# Fitting a minibinder to a mixed polar and hydrophobic site on Helicase BlpT

A surface that combines exposed leucines with charged and polar side chains poses a double problem. A binder must shield the hydrocarbon from water while offering new partners to any polar groups it buries. The largely helical site on Helicase BlpT considered here presented that problem to an 81-residue minibinder.

Target sequence: MTDTDPIKRAQTLITDLNKAYQACKQATADDVHFQEQLDSILGFLAKAETVDNRVLIELEKFYQTSSLLMGLSALDPDAPTRAAWRAYDRFHFDQVKTKLSLYGPTIIL

Starting binder sequence: SDEDIKELFENFVKEMKRLLKRNKKLSPELKKEYKEFVDEIEDLLKKGKLDELKEAYKNQPSGVKKAFGPAFESLLSIIKQ

Modelled complex:
């Protein structure tokens, strides 16, 4: 198979991110929060079988927390963690953001 | 659905408030600007004025946009087709 399904791809990317993050994780409250988010989304994805609306919503919530923590420099990630985050960010844009935008027209600006 | 999009924006507000409460690296001026943005978004959500969210963001100082742009712009892209 030339492509992995989106759930399996997300699991791989977030597992890689989590693995890289362990080498640079600190003991701050923001590190604890990010670890909780990683654990929560991986646990959720382990139970998911198909890409449905709830999967997309949970992935977007994970993205919100992660990008805010990265954008406010709360985590201070090393280069491998930043690379793993960028790989997830690209996946999120390609597979999650695009699909969620199909459900958005009921709130029209 | 409207409930799903509202859930995402409410989660954004929640995460913003959490970070503002705990982030000790922010100057008082930045904390004020960030809090004003979060409060405005929360107010618009409570009033159901979702059509005003994009303009509220557009009017923010560059410091707010730099800090929150990736997450908030992602959310805005979901509600516009």
């Amino acid at each position: 198979m030339t492509d992995t399904d989106p759930i399996k791809r997300a699991q791989t990317l977030i597992t890689d991110l989590n693995k890289a993050y362990q080498a640079c994780k600190q003991a701050t409250a923001d590190d604890v929060h990010f670890q909780e988010q990683l654990d929560s989304i991986l646990g959720f994805l382990a139970k998911a079988e198909t890409v449905d609306n709830r999967v997309l919503i949970e992935l977007e919530k994970f993205y919100q927390t992660s990008s805010l923590l990265m954008g406010l420099s709360a985590l201070d990630p090393d280069a491998p963690t930043r690379a793993a985050w960028r790989a997830y960010d690209r996946f999120h844009f390609d597979q999650v953001k695009t699909k969620l935008s199909l459900y958005g027209p009921t709130i029209i600006l | 659905s409207d409930e799903d999009i509202k859930e995402l924006f409410e989660n954004f507000v929640k995460e913003m408030k959490r970070l503002l409460k705990r982030n000790k690296k922010l100057s008082p001026e930045l904390k004020k600007e960030y809090k004003e943005f979060v409060d405005e978004i929360e107010d618009l959500l409570k009033k159901g004025k979702l059509d005003e969210l994009k303009e509220a963001y557009k009017n923010q100082p560059s410091g707010v946009k730099k800090a929150f742009g990736p997450a908030f712009e992602s959310l805005l892209s979901i509600i516009k087709q």

All structures and changes in binding were predicted by a computational model, and none was measured.

In the starting complex, binder helix 1 ran from target N53 and I57, past target K61 and Q64, to a hydrophobic patch of target L68, L69 and L72. Binder helix 5 met target E60, K97 and L100. Each step added mutations to the incumbent, the best design so far, and was judged against it. Residues below are the binder's unless marked as the target's.

## Step 1: R18→L + R22→Y + L50→I

With these mutations in place, predicted binding stayed about level. In helix 1, L18 gave up arginine's hydrogen bond to target H33, while Y22 settled against target A29. In helix 3, I50 lost contact with target I107. Gains and losses may have cancelled, and the starting design remained the incumbent.

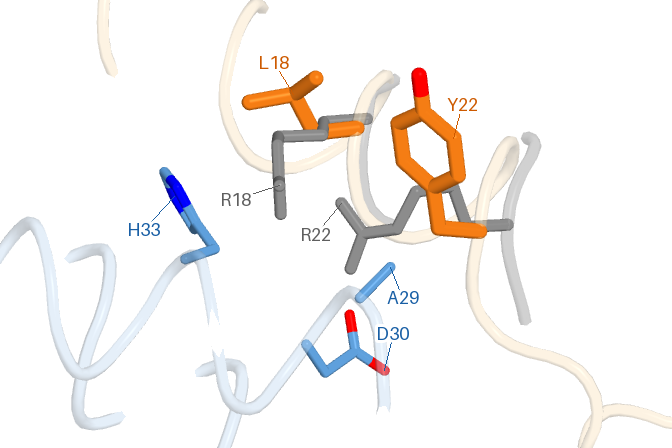
R18→L and R22→Y near target A29, D30 and H33, with old side chains gray, new ones orange and target residues blue. These views use one predicted model apiece and draw its polar contacts as dashes; the description keeps to bonds found in a majority of the models.

## Step 2: L8→R + L19→R + I78→L

This mutant was expected to bind far less avidly than the incumbent, and it could not be placed reliably on the target. L8 had rested against target I57, E60 and K61, L19 against the leucine patch, and I78 against target E60 and L100. Burying charged arginines in place of leucines was the likely cost.

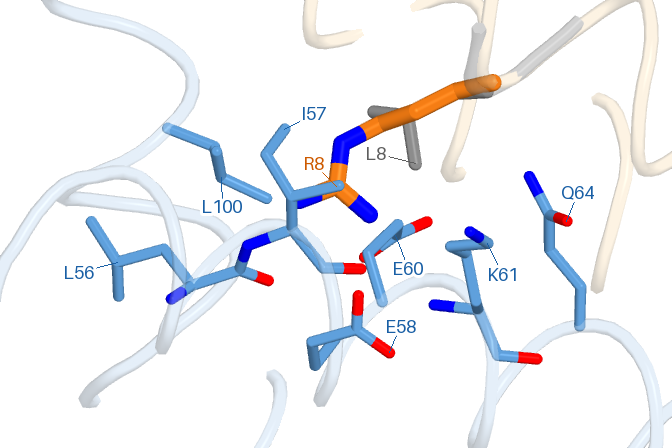
L8→R laid onto the earlier pose, near target I57, E60, K61 and Q64.

## Step 3: D4→F + L8→R + N11→D

This variant's modelled binding fell far short of the incumbent's. R8 lay near the like charge of target K61, suggesting repulsion. D11 lost asparagine's hydrogen bond to target Q64, and F4 exchanged aspartate's bond to target N53 for packing against target P105 and I108.

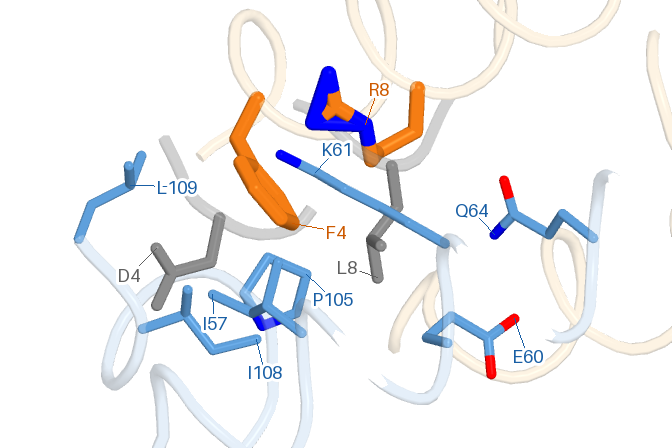
L8→R and D4→F with target I57, K61, P105 and I108.

## Step 4: D4→E + E7→A + L19→F

Against the target, these mutations made for a worse predicted binder. A7 could not keep glutamate's salt bridges to target R54 and K61, and the longer E4 only grazed target N53 and I57. Despite its size, F19 engaged just L72 of the target's leucine patch, perhaps because a rigid ring fitted it poorly.

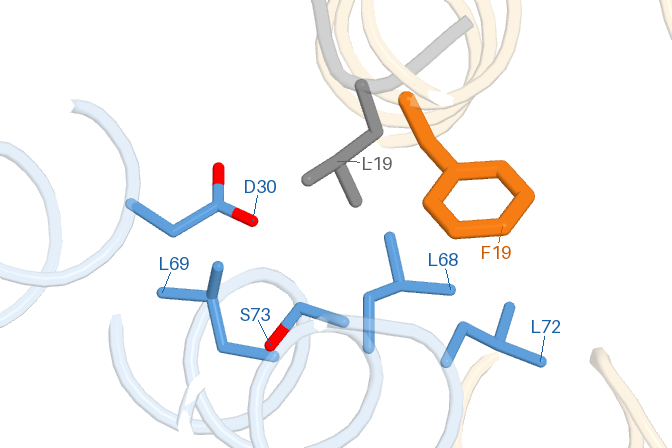
L19→F beside target L68, L69 and L72.

## Step 5: L50→V + I78→T + Q81→N

With this set in place, computed binding was essentially unchanged. V50 no longer reached target I107, and T78 kept only a light touch on target L100, G104 and P105 where isoleucine had packed against target E60 and L100. Position 81 made no lasting contact either way. The lost packing apparently contributed little, but the variant was not retained.

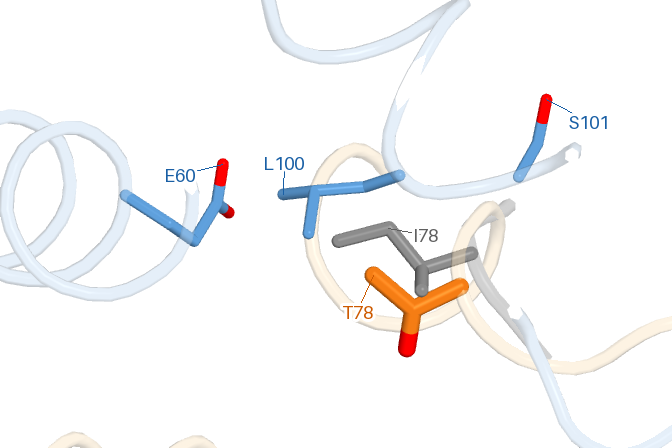
I78→T near target E60, L100 and S101.

## Step 6: N11→H + L19→I + L75→V

This mutant was predicted to bind more avidly, and it became the incumbent. Histidine, like asparagine, can donate or accept hydrogen bonds, and H11 kept both the bond to target Q64 and the packing against target K61. I19 traded target L68 for target H33, while V75 in helix 5 retained target Q64 but released target E60.

Elsewhere, M16 reached target L72 and R18 formed a salt bridge with target E36. Helix 1 may have seated better, although no single mutation could be credited.

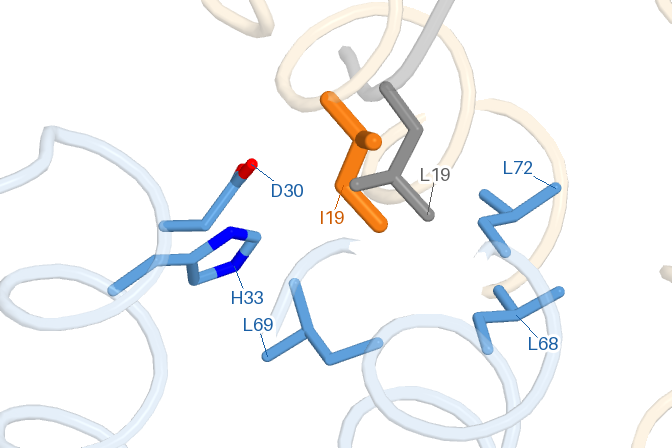
L19→I among target H33, L68, L69 and L72.

## Step 7: K25→H + A71→T + S74→I

This variant underperformed the incumbent in predicted binding. Lacking a hydroxyl, I74 lost serine's hydrogen bond to target E60 and lay against target F93, K97 and S101. T71 lost target L68, and loop residue 25 moved its hydrogen bond from the backbone of target A74 to that of target S73. The new packing seemingly failed to repay these losses.

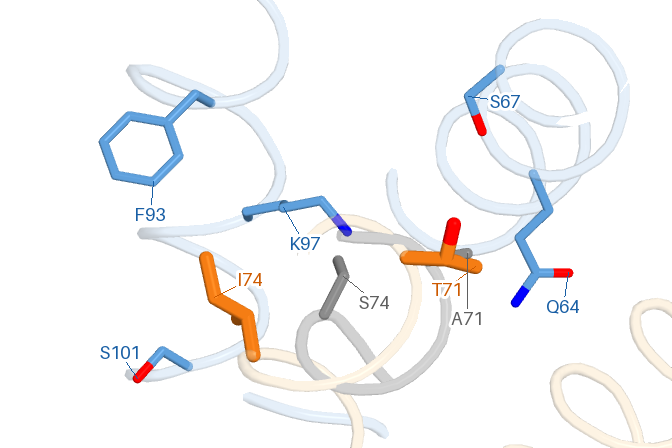
S74→I and A71→T near target Q64, F93, K97 and S101, with the old binder laid onto the new pose.

## Step 8: L8→Y + H11→Y + S77→D

In the model, these mutations made for a much worse binder. Y8 merely brushed target I57, E60 and Q64, all of which leucine had engaged. Y11 hydrogen-bonded to target Q37 and T65 instead of target Q64, and D77 found no steady partner. The pose shifted and D4 lost its contacts, suggesting that the rings had displaced helix 1.

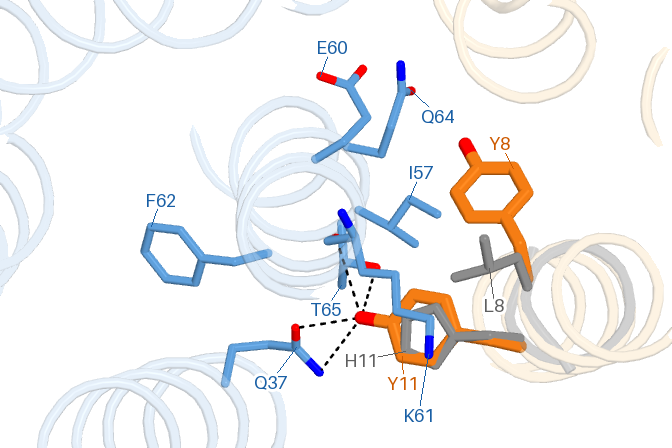
L8→Y and H11→Y near target Q37, I57, Q64 and T65, with the old binder laid onto the new pose.

## Step 9: Y34→V + S62→E + I78→M

With these changes in place, predicted binding rose sharply, and all three were carried forward. M78 packed against target E60 and L100, as isoleucine had. V34 in helix 2 lost tyrosine's contact with target L72, and position 62 in helix 4 still had no steady partner. Meanwhile, F12 gained packing and a backbone hydrogen bond with target Q64, and I19 reached target L68.

Flexible methionine or the smaller valine may have let the helices settle, but the contacts did not clearly explain so large a gain.

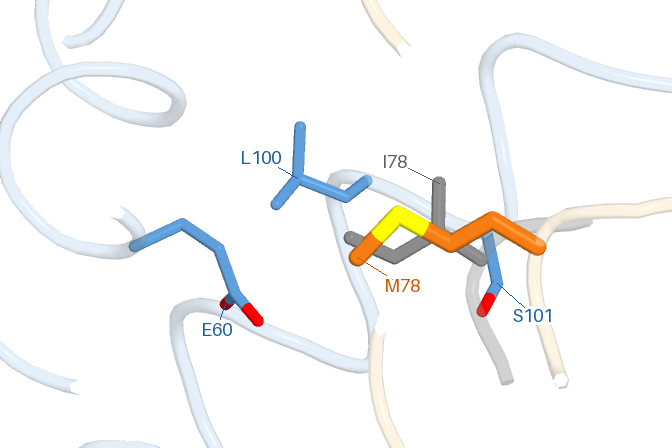
I78→M beside target E60, L100 and S101.

## Step 10: D4→L + A71→L + S77→E

This mutant was expected to bind much less avidly than the new incumbent. L4 stayed on target I57 but could not hydrogen-bond to target N53, and E77 made no lasting contact. L71 added target S67 and L68 to alanine's partners, yet S74 lost its bond to target E60. Extra bulk at position 71 may have disturbed helix 5.

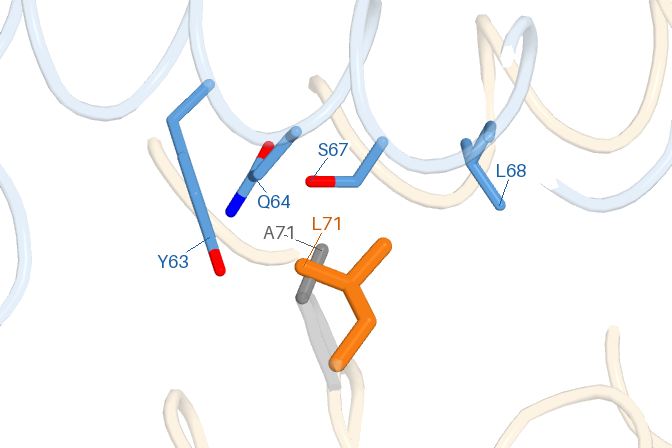
A71→L among target Y63, Q64, S67 and L68.

## Step 11: H11→N + R18→L + V75→K

This variant's computed binding lagged far behind the incumbent's. N11 preserved histidine's contacts, while L18 lost the hydrogen bond to target H33. Both residues had been tolerated together in step 1, so suspicion fell on K75, which brought a charge against target Q64 from a formerly hydrophobic position.

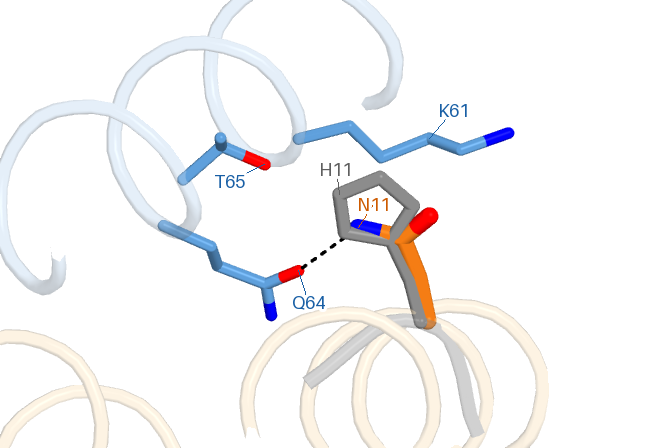
H11→N near target K61, Q64 and T65.

## Step 12: H11→T + I41→V + S74→N

Against the target, this combination made for a poorer modelled binder. T11 touched target K61 and Q64 but lacked histidine's hydrogen bond, and N74 kept target K97 while losing the bond to target E60. Position 41 in helix 2 had no steady target contact, so the missing polar interactions seemed the likelier cause.

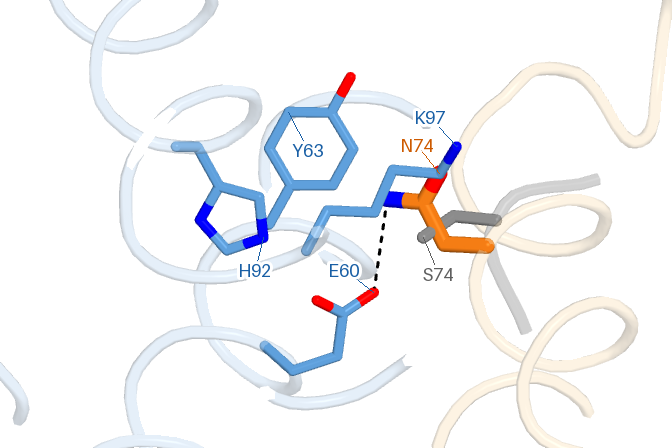
S74→N near target E60, Y63 and K97.

## Step 13: H11→R + L26→S + V75→R

With these mutations in place, predicted binding fell steeply, and no dependable pose emerged. H11 had lain against target K61, loop residue L26 against target L72, and V75 at the edge of target E60 and Q64. Repulsion, lost hydrophobic cover and crowding, respectively, were plausible causes.

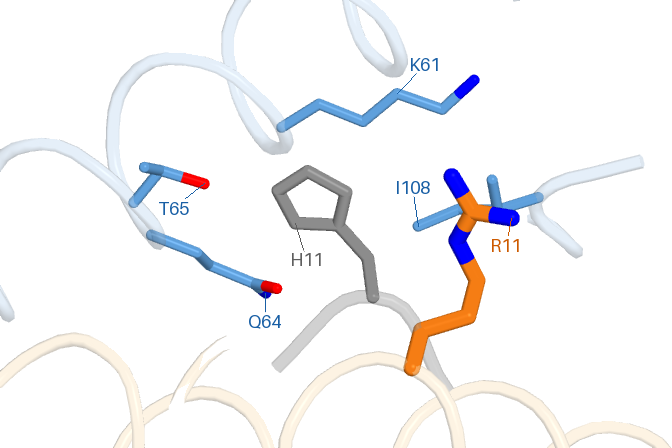
H11→R with target K61, Q64, T65 and I108.

## Step 14: L8→F + K25→T + F68→Y

This mutant was predicted to bind far less avidly than the incumbent. F8 kept target I57 and E60 and reached target L100, but lost the backbone hydrogen bond with target Q64. D4 also left target N53 and I57. Because positions 25 and 68 only skimmed the target before and after, the ring at position 8 was the leading suspect.

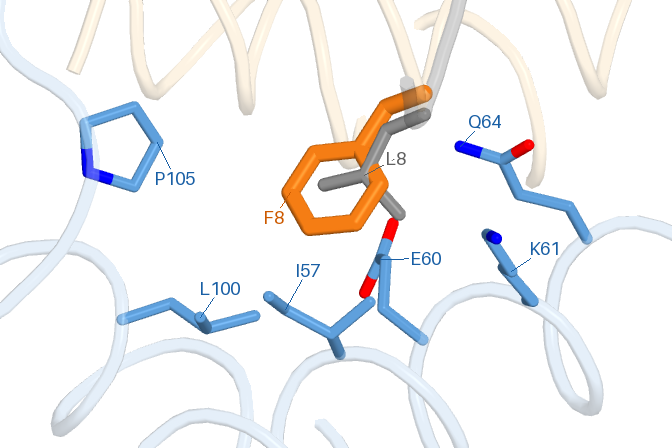
L8→F among target I57, E60, Q64 and L100.

## Step 15: R18→H + N23→W + M78→W

This variant greatly underperformed the incumbent in modelled binding. H18 lost the hydrogen bond to target H33, and loop residue W23 replaced a bond to the backbone of target L72 with packing. W78 kept target L100 but exchanged target E60 for target L102. The binder shifted, possibly to accommodate the bulky indoles.

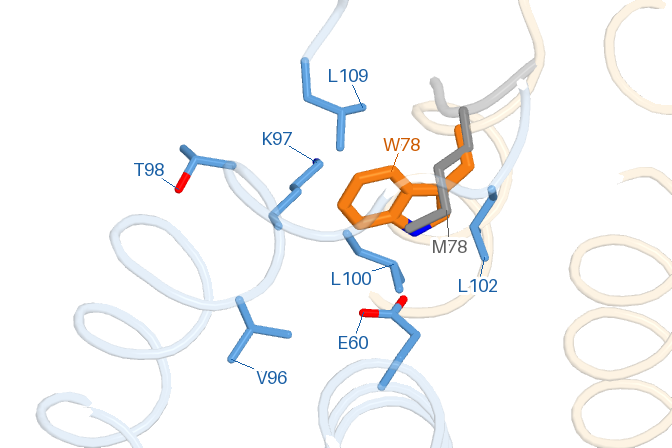
M78→W near target E60, L100 and L102.

## Step 16: L8→Y + I19→E + K25→Y

These mutations made for a far worse predicted binder, with no trustworthy pose. K25 had been peripheral, but I19 had covered the target's leucine patch, which offered no partner for a carboxylate. That mismatch and another ring replacing L8 were the probable causes.

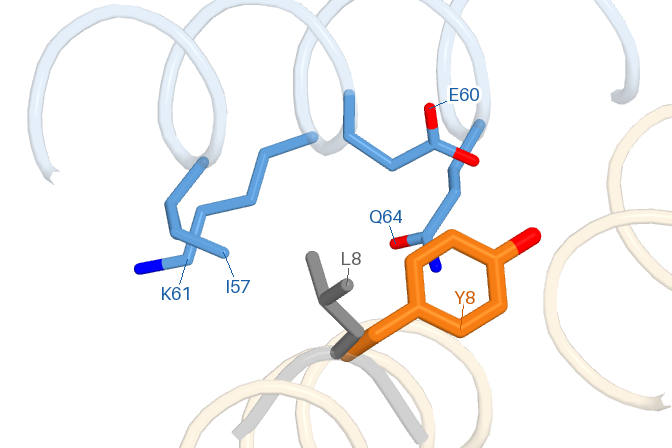
L8→Y laid onto the earlier pose, beside target I57, E60, K61 and Q64.

## Step 17: E40→K + V75→L + S77→D

With this set in place, computed binding held roughly steady, and the incumbent stayed. D77 formed a salt bridge with target K97, which serine had only grazed, while S74 lost its bond to target E60, perhaps offsetting the gain. L75 touched the target as lightly as valine had, and position 40 in helix 2 remained without a target partner.

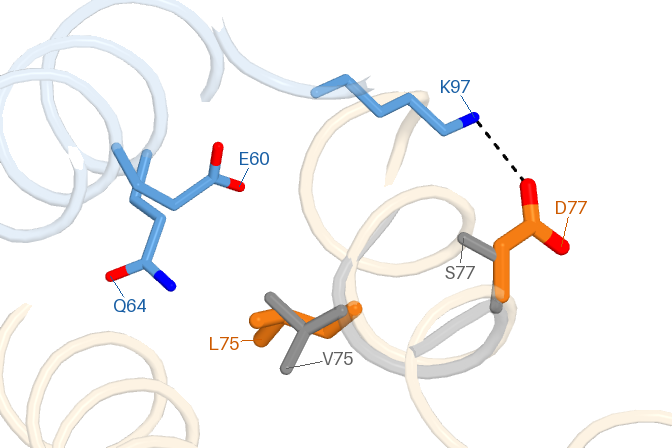
S77→D and V75→L near target E60, Q64 and K97.

## Step 18: R22→F + N23→F + S74→W

This mutant was expected to bind much more weakly than the incumbent. F22 kept arginine's contact with target A29, but F23 lost the bond to the backbone of target L72. W74 spread over target E60, K97 and L100 without serine's hydrogen bond. Aromatic surface appeared a poor substitute for these small polar groups.

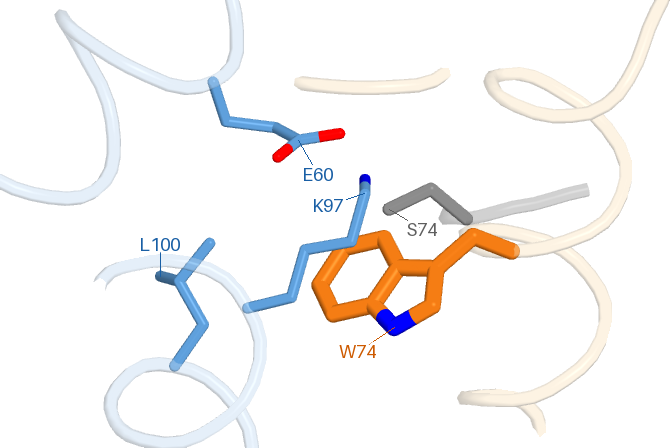
S74→W beside target E60, K97 and L100.

## Step 19: E15→Q + A71→L + S77→A

This variant's predicted binding fell far below the incumbent's. In helix 1, Q15 kept the hydrogen bond to target H33 but lost that to target T65, while A77 no longer brushed target K97. L71 reached target L68, but the pose shifted, and L8, H11 and F12 lost their hydrogen bonds with target Q64. As in step 10, leucine may have acted as a wedge.

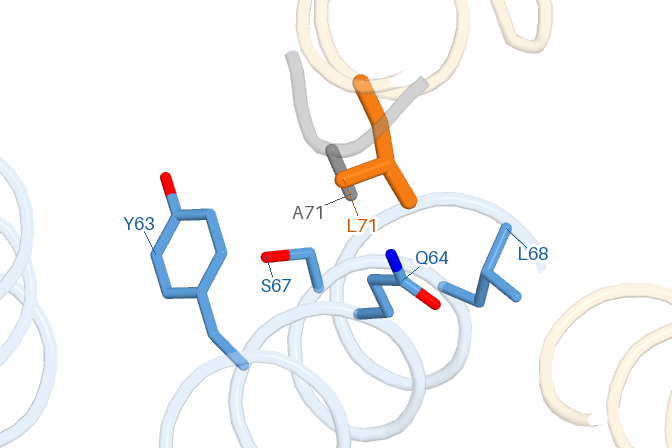
A71→L with target Y63, Q64, S67 and L68.

## The final design: N11→H + L19→I + Y34→V + S62→E + L75→V + I78→M

The best design overall came from step 9 and included the mutations of step 6. Its interface was confidently modelled, and its predicted binding far exceeded that of the starting design.

Final binder sequence: SDEDIKELFEHFVKEMKRILKRNKKLSPELKKEVKEFVDEIEDLLKKGKLDELKEAYKNQPEGVKKAFGPAFESVLSMIKQ

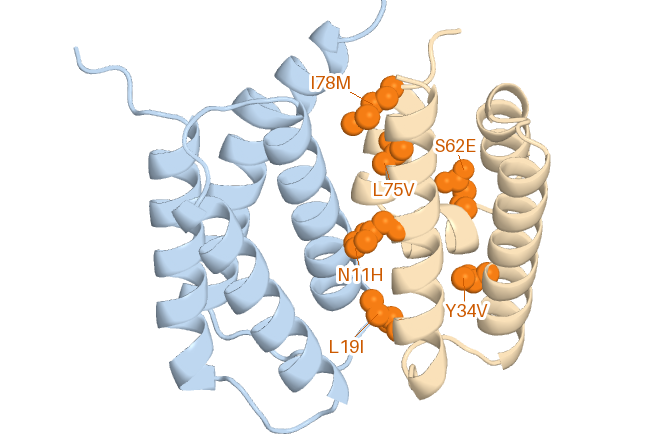
The final complex, with the target pale blue, the binder pale orange and side chains that differ from the start as orange spheres.

## What the target wants from a binder

Since mutations always came in groups, preferences at single positions remained inferences. Along helix 1, the predictions favored aliphatic side chains at the main packing sites: L8 against target I57 and E60, and I19, supported by F12 and M16, on the target's leucine patch. Around them, they favored matched polar groups: D4 for target N53, E7 for target R54 and K61, H11 for target Q64, and E15 for target H33 and T65.

On helix 5, the predictions favored small residues, A71 near target Y63 and Q64 and S74 near target E60. Valine or leucine suited position 75, and the best design placed flexible M78 against target L100.

They disfavored charges or aromatic rings at binder positions 8 and 19, positive charge at 75, and added bulk at 71 and 74. Larger side chains often reached new target residues while predicted binding fell, so the favored design was one that covered the hydrophobic patches without disturbing the hydrogen bonds between them.